The target was UPF0125 protein I596_2553 from Rhodanobacteraceae.

Target sequence: MAEPSIRVEIAYADAAHQFLAEHRFAAGTTLAQALEASEVDRICRITWRTLAVGVWSRQAAPDTVLADGDRIEIYRPLKADPKDARRRRAAKGKPPRQP

Starting minibinder sequence: SYEEEVRKEYDNLAGNLWVPQVTLAKAKRKARDSPERMKLLRAVGAKAKDVERAMAKVEKGDLAALDEALAAFAKLKEEDKKVDYEEIKKIPDQ

Structure prediction before any mutation:
């Protein structure tokens, strides 16, 4: 009793890349195994392990076991709370360096 | 610089917006025969348009509108939580 393969989509975007690809994996494949096999890090020049990841719009752990029809998502770092975002900008809002 | 940090946040938001929009498109194709699921998915889409409108202000030079875009994105995520993606993903592709 084992599905011979599962279909998994992987989605990621940044300013330079829009990555959307479908792969087939063995049943029992984890999110981390799928992302390593996809070569998304090389293609998009990222390190996915430093980013939040999810399945069908819900954050997920790298050891999550995938199901047929799953869509893996890789998210850019973003504070959804505007107060935190303003704090981060203020920390980096110094005037340009004077020559 | 402050302007460079705003650009970085804008780019990250754009990437974070694109991913749920392609997921939403797939969810709508799967759920198109369910008016109740489509109502929720359209509500999520409407919140995504709010984010896009605020981001357009940033593109025109209104850098303070980035705060509006981030707040709109938080509301998008709140609306998105109402969707039962576990049920939708099980609907066969057609």
């Amino acid at each position: 009793m084992a599905e011979p393969s599962i279909r998994v989509e992987i989605a990621y975007a940044d300013a330079a890349h829009q990555f959307l690809a479908e792969h087939r994996f063995a049943a029992g494949t984890t999110l981390a195994q799928a992302l390593e096999a996809s070569e998304v890090d090389r293609i998009c020049r990222i390190t996915w392990r430093t980013l939040a990841v999810g399945v069908w719009s819900r954050q997920a752990a790298p050891d999550t076991v995938l199901a047929d029809g799953d869509r893996i998502e890789i998210y850019r770092p973003l504070k959804a709370d505007p107060k935190d975002a303003r704090r981060r900008r203020a920390a980096k809002g110094k005037p340009p360096r004077q020559p | 610089s402050y302007e460079e940090e705003v650009r970085k946040e804008y780019d990250n938001l754009a990437g974070n917006l694109w991913v749920p929009q392609v997921t939403l498109a797939k969810a709508k194709r799967k759920a198109r025969d369910s008016p109740e699921r489509m109502k929720l998915l359209r509500a999520v889409g409407a919140k995504a348009k709010d984010v896009e409108r605020a981001m357009a202000k940033v593109e025109k030079g209104d850098l303070a509108a980035l705060d509006e875009a981030l707040a709109a994105f938080a509301k998008l995520k709140e609306e998105d939580k109402k969707v039962d993606y576990e049920e939708i993903k099980k609907i066969p592709d057609q």

Nothing here was measured experimentally; all structures and binding effects were computational predictions.

The first trial, Glu5→Lys in the binder's first helix, was expected to leave the complex about as strong as before. Glu5 had formed a salt bridge with target Arg88 and rested against Arg89, whereas lysine found no lasting partner. Those contacts appeared dispensable, and the starting design remained the incumbent.

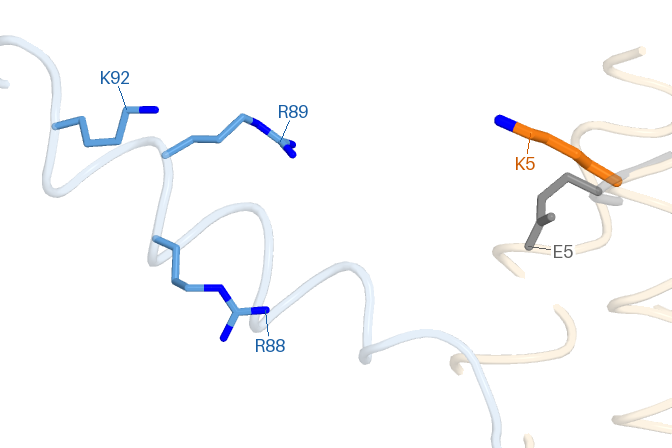
Glu5→Lys beside target Arg88, Arg89 and Lys92, with the old side chain gray, the new one orange and target residues blue. In every panel, a dashed line is a polar contact in that particular model; the description keeps to bonds found in a majority of the models.

In trial 2, the Tyr2→Val variant was predicted to engage the target about as strongly as the incumbent. Tyrosine had lain against target Arg89 and Gly93, and the smaller valine made no steady contact, suggesting that this end of the helix contributed little. The substitution was not kept.

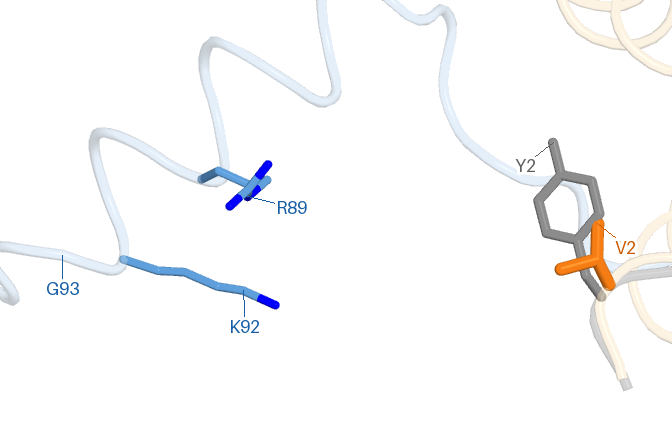
Tyr2→Val with target Arg89, Lys92 and Gly93.

With Asp80→Gln in trial 3, predicted binding stayed roughly level. In the binder's third helix, glutamine preserved the hydrogen bond to target Ser57 but lost the salt bridge and backbone hydrogen bond to Arg58. A negative charge seemed optional here, and the incumbent stood.

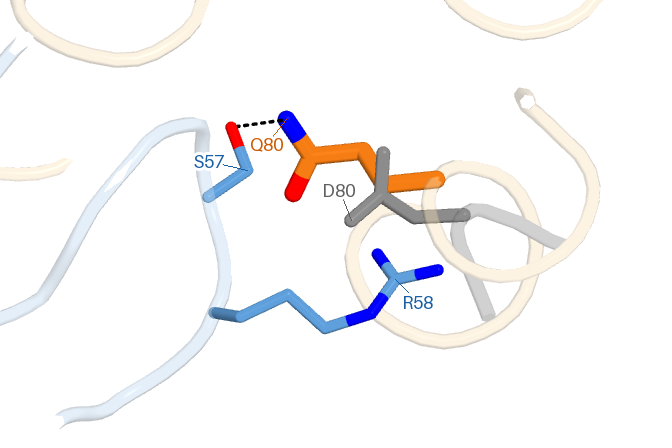
Asp80→Gln with target Ser57 and Arg58.

Introducing Val6→Tyr, Thr23→Glu and Lys81→Gln in trial 4 sharply lowered predicted affinity. Binder Val6 had only grazed target Arg89, Thr23 had touched target Trp56 and hydrogen-bonded to Glu73, and the backbone of binder Lys81 had bonded to target Arg58. The variant could not be placed reliably. Repulsion between the new glutamate and target Glu73 was a plausible cause, though that substitution was never tested alone.

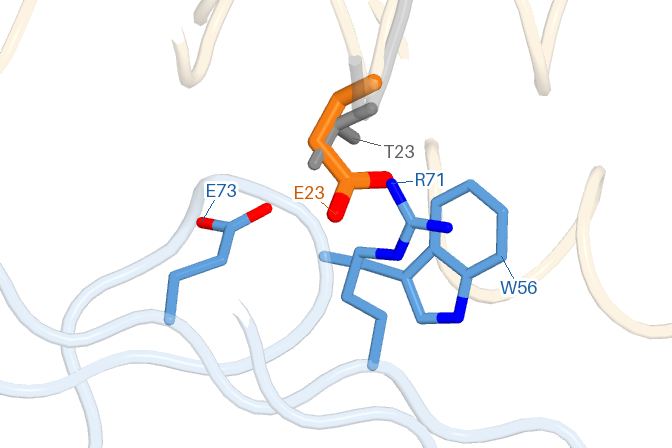
Thr23→Glu, laid onto the earlier design's pose, with target Trp56, Arg71 and Glu73.

Trial 5, Ala71→Gly, left the modelled stability of the complex essentially unchanged and was not adopted. This third-helix alanine had merely brushed target Pro82, and glycine made no lasting contact, so there was probably little to lose.

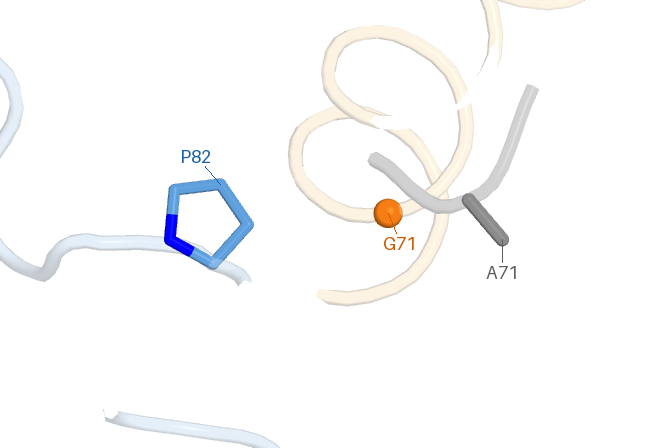
Ala71→Gly with target Pro82.

Trial 6 combined Leu13→Met, Val19→Asn and Leu66→Phe, and the prediction classed it as strongly affinity-reducing. Binder Leu13 had sat against target Leu78, Val19 against target Ala11, Tyr12 and Glu73, and Leu66 against target Arg89. No dependable binding arrangement emerged. Burying a polar amide in valine's place on the target's strands may have been costly, but either leucine replacement could also have contributed.

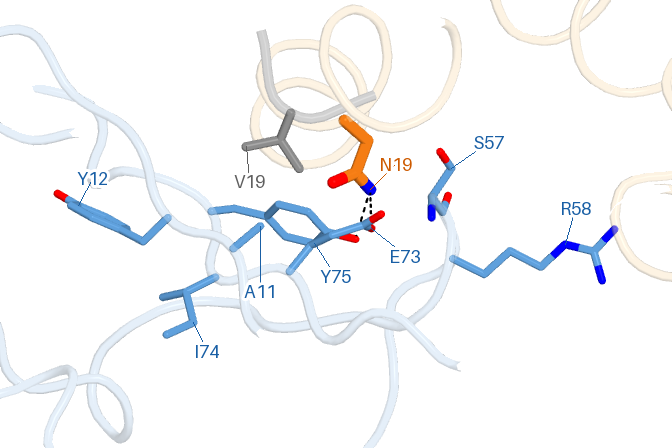
Val19→Asn with target residues including Ala11, Tyr12 and Glu73.

In trial 7, Glu9→Asp, Leu13→Gly and Lys89→Leu were expected to weaken the complex greatly. Binder Glu9 had formed salt bridges with target Arg88 and Arg89, while Lys89, in the fourth helix, had paired with target Asp70 and leaned on Trp56. With no trustworthy pose, the explanation rested on chemistry: leucine could not form a salt bridge, and glycine removed the side chain facing target Leu78 while possibly loosening the helix.

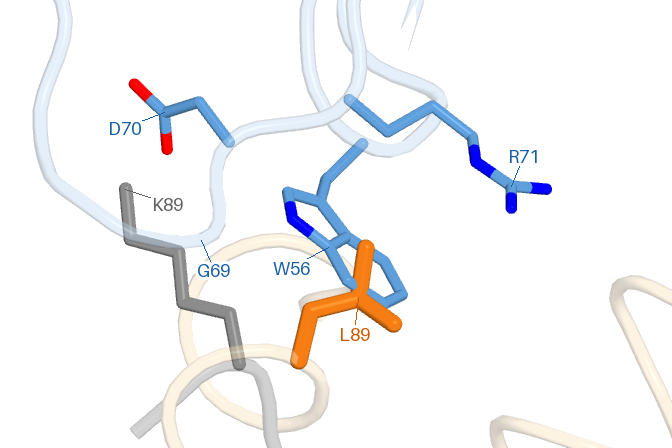
Lys89→Leu, laid onto the earlier design's pose, with target Trp56, Gly69, Asp70 and Arg71.

The Glu9→Gln and Ala71→Ser variant of trial 8 engaged the target about as well as the incumbent in the prediction. Glutamine exchanged the salt bridges to target Arg88 and Arg89 for contact with Leu78 and Lys79, including a hydrogen bond to the Lys79 backbone. Serine, like alanine, hardly reached target Pro82. The exchange appeared even, and the starting design stayed.

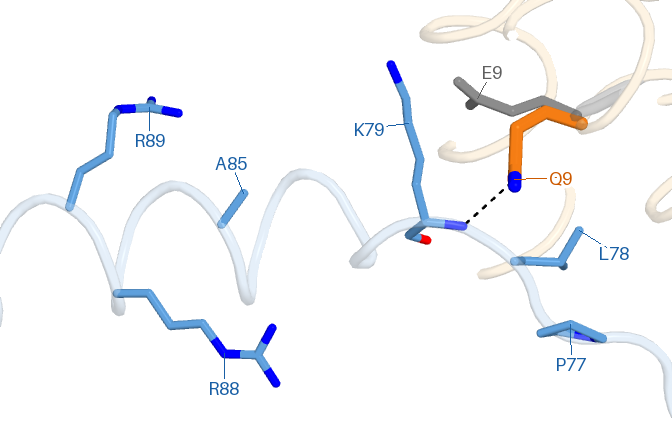
Binder Glu9→Gln with target Leu78, Lys79, Arg88 and Arg89.

Given Thr23→Ser, Glu59→Lys and Asp80→Asn in trial 9, predicted binding rose. Serine retained the contacts with target Trp56 and Glu73 and added a hydrogen bond to Arg71. Binder Asn80 kept only the bond to target Ser57, and position 59, in the second helix, had no steady contact before or after. Elsewhere, binder Glu9 reached target Lys79 and binder Asn16 met target Tyr75. No single substitution could be credited, and all three entered the new incumbent.

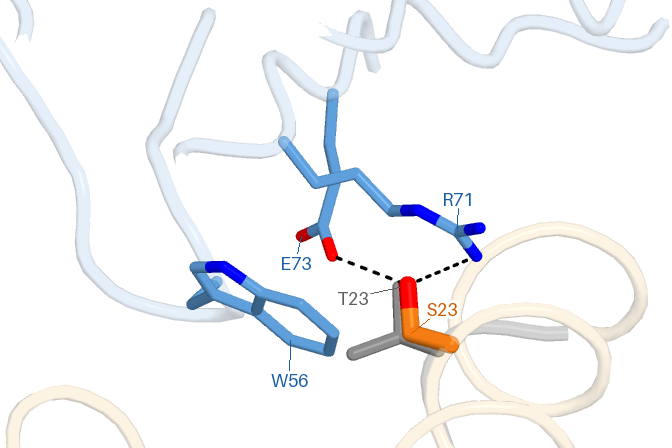
Thr23→Ser with target Trp56, Arg71 and Glu73.

Introducing Asn16→Ile and Asn80→Leu in trial 10 greatly lowered computed affinity. Isoleucine still touched target Arg76 and Leu78, but lost asparagine's contact with Tyr75 and its hydrogen bond to the Arg76 backbone. Leucine gave up the bond to target Ser57 and only skimmed that loop. These polar sites may have been poorly served by aliphatic side chains, although the two effects were not separated.

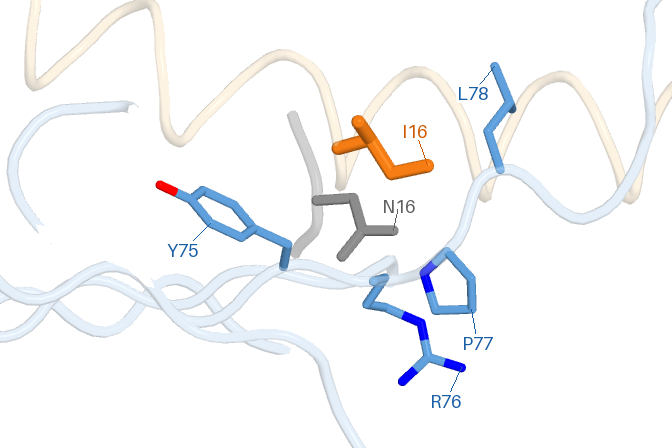
Asn16→Ile with target Tyr75, Arg76, Pro77 and Leu78.

The predicted outcome of trial 11, Asn16→Phe, Lys26→Leu and Lys81→His, was a severely destabilized complex. Binder Lys26 had lain along target Trp56 and Arg71 and formed a salt bridge with target Glu9. Leucine could not supply that charge, nor could phenylalanine's side chain replace the hydrogen bond from binder Asn16. These remained possible reasons only, since the variant had no reliable pose.

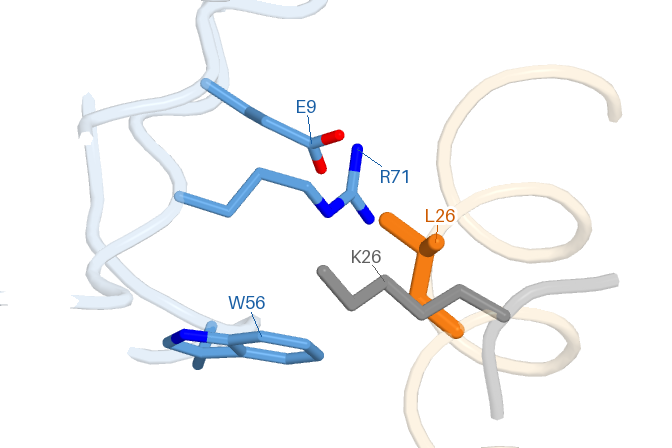
Lys26→Leu with target Glu9, Trp56 and Arg71.

Trial 12, Asn12→Pro with Lys89→Glu, was computed to be strongly affinity-reducing. Proline stayed against target Arg76 but lost the hydrogen bonds to it and to the Pro77 backbone. Glutamate still touched target Trp56 and Gly69 but lost the salt bridge to Asp70, and the binder shifted on the target. Helix distortion by proline and charge repulsion were both reasonable suspects.

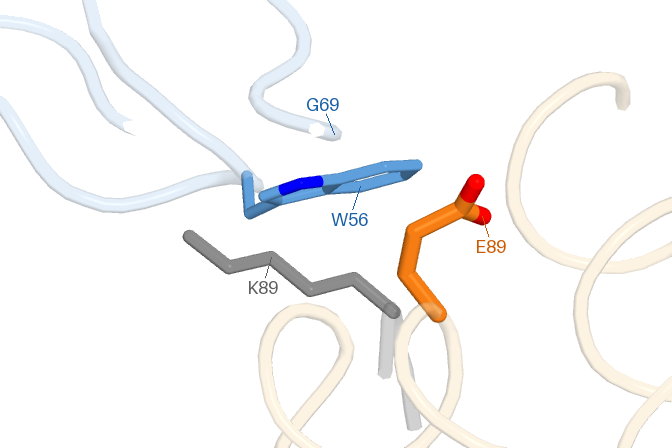
Lys89→Glu with target Trp56 and Gly69, the old binder laid onto the new pose.

In trial 13, Val19→Thr and Lys77→Met were expected to weaken the complex. Threonine, similar to valine in shape but more polar, kept contact with target Glu73 while losing Ala11 and Tyr12. Methionine lost lysine's salt bridge to target Asp81 and scarcely reached Ser57. As in trial 6, the result fitted a nonpolar preference at position 19, though the missing salt bridge could equally have mattered.

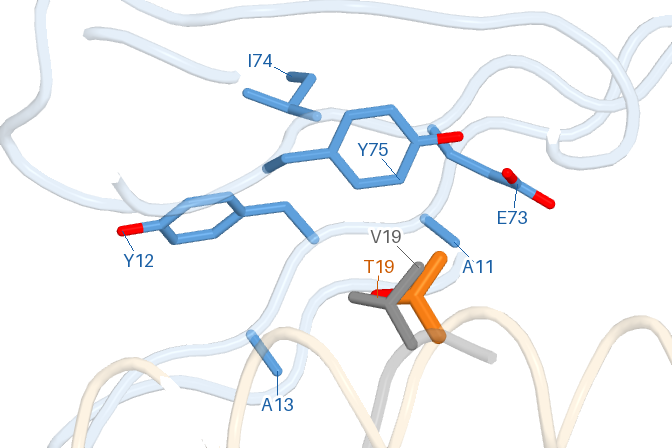
Val19→Thr with target residues including Ala11, Tyr12 and Glu73.

The Asn16→Arg and Ser23→Thr variant of trial 14 was predicted to engage the target more strongly than the incumbent, and replaced it. Arginine lay across target Tyr75, Arg76 and Leu78, without asparagine's hydrogen bond. The restored threonine bonded to target Glu73 but not Arg71. Meanwhile, binder Val19 gained contact with target Tyr75, and binder Lys30 with target Trp56. Better packing may have outweighed the lost hydrogen bonds, but neither substitution was isolated.

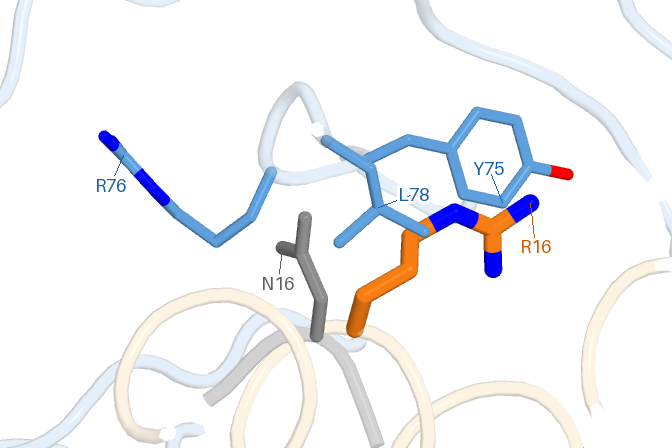
Asn16→Arg with target Tyr75, Arg76 and Leu78.

With Pro20→Phe in trial 15, predicted binding rose, and this variant became the incumbent. Proline had made no steady contact and phenylalanine only grazed target Ser57, so direct packing explained little. Removing a proline from the first helix may instead have seated its neighbours better: binder Asn12 regained packing with target Arg76 and its bond to the Pro77 backbone, and binder Thr23 bonded to target Arg71.

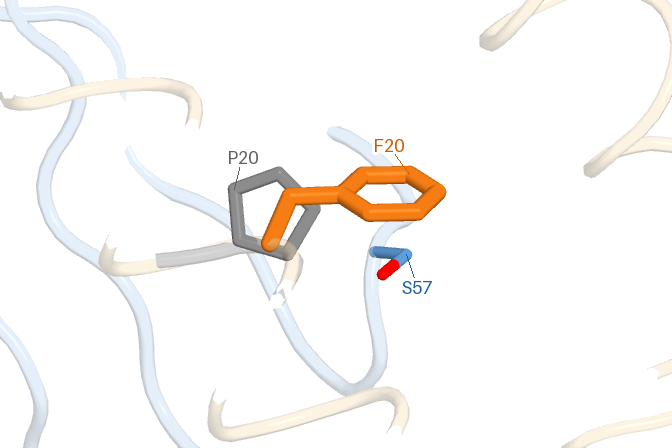
Pro20→Phe with target Ser57.

Introducing Arg16→Asn, Ala27→Gly and Asn80→Asp in trial 16 kept predicted affinity about the same. Asparagine lost contact with target Leu78 but retained Tyr75 and a hydrogen bond to the Arg76 backbone, which arginine had also made in the incumbent. Aspartate recovered the bond to target Ser57 and the salt bridge to Arg58, while glycine, like alanine, just brushed target Trp56. Gains and losses may have cancelled, and the incumbent stayed.

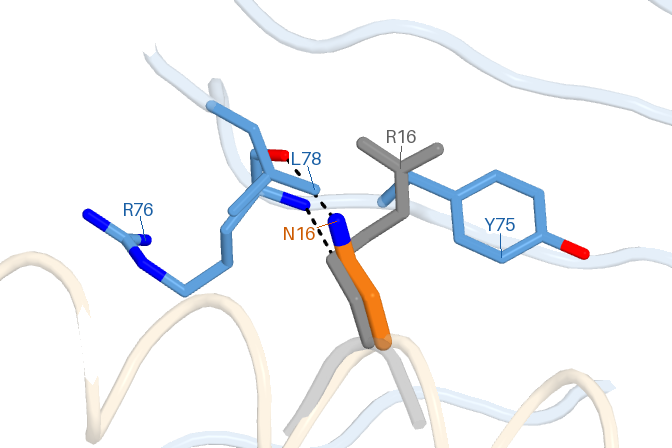
Arg16→Asn with target Tyr75, Arg76 and Leu78.

The best design overall came from trial 15. It carried Asn16→Arg, Pro20→Phe, Glu59→Lys and Asp80→Asn, and was predicted to bind far better than the starting design.

Final sequence: SYEEEVRKEYDNLAGRLWVFQVTLAKAKRKARDSPERMKLLRAVGAKAKDVERAMAKVKKGDLAALDEALAAFAKLKEENKKVDYEEIKKIPDQ

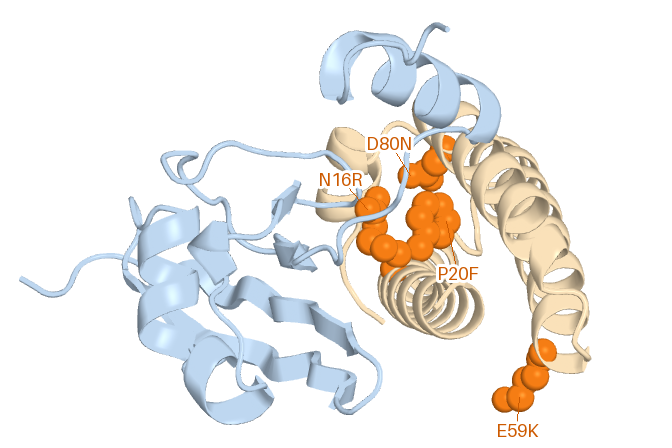
The whole final complex, with the target pale blue, the binder pale orange and side chains that differ from the start as orange spheres.

Taken together, the predictions favored a binder whose first helix ran along the target's strands and its Tyr75 to Lys79 loop. On that helix, they favored a hydrogen-bonding Asn12 at target Arg76, a hydrophobic Leu13 at target Leu78, and arginine or asparagine at position 16. Further along, they favored nonpolar Val19 against target Ala11 and Tyr12, a small hydroxyl side chain at position 23 beside target Glu73, and a positive Lys26 near target Glu9. Replacing Pro20 with phenylalanine was the only gain traced to a single substitution; most other preferences were inferred from combined changes.

Beyond that helix, binder Leu70 and Phe73 covered target Leu78, the binder backbone at positions 80, 81 and 83 held target Arg58, and binder Tyr85 and Lys89 rested on target Trp56, with the lysine also pairing with target Asp70. Contacts with target Arg88 to Gly93 appeared expendable. The predictions disfavored variants with proline or glycine at positions 12 and 13 respectively, hydrophobic replacements at 16 or 26, polar ones at 19, an acid at 23, or loss of the positive charge at 89.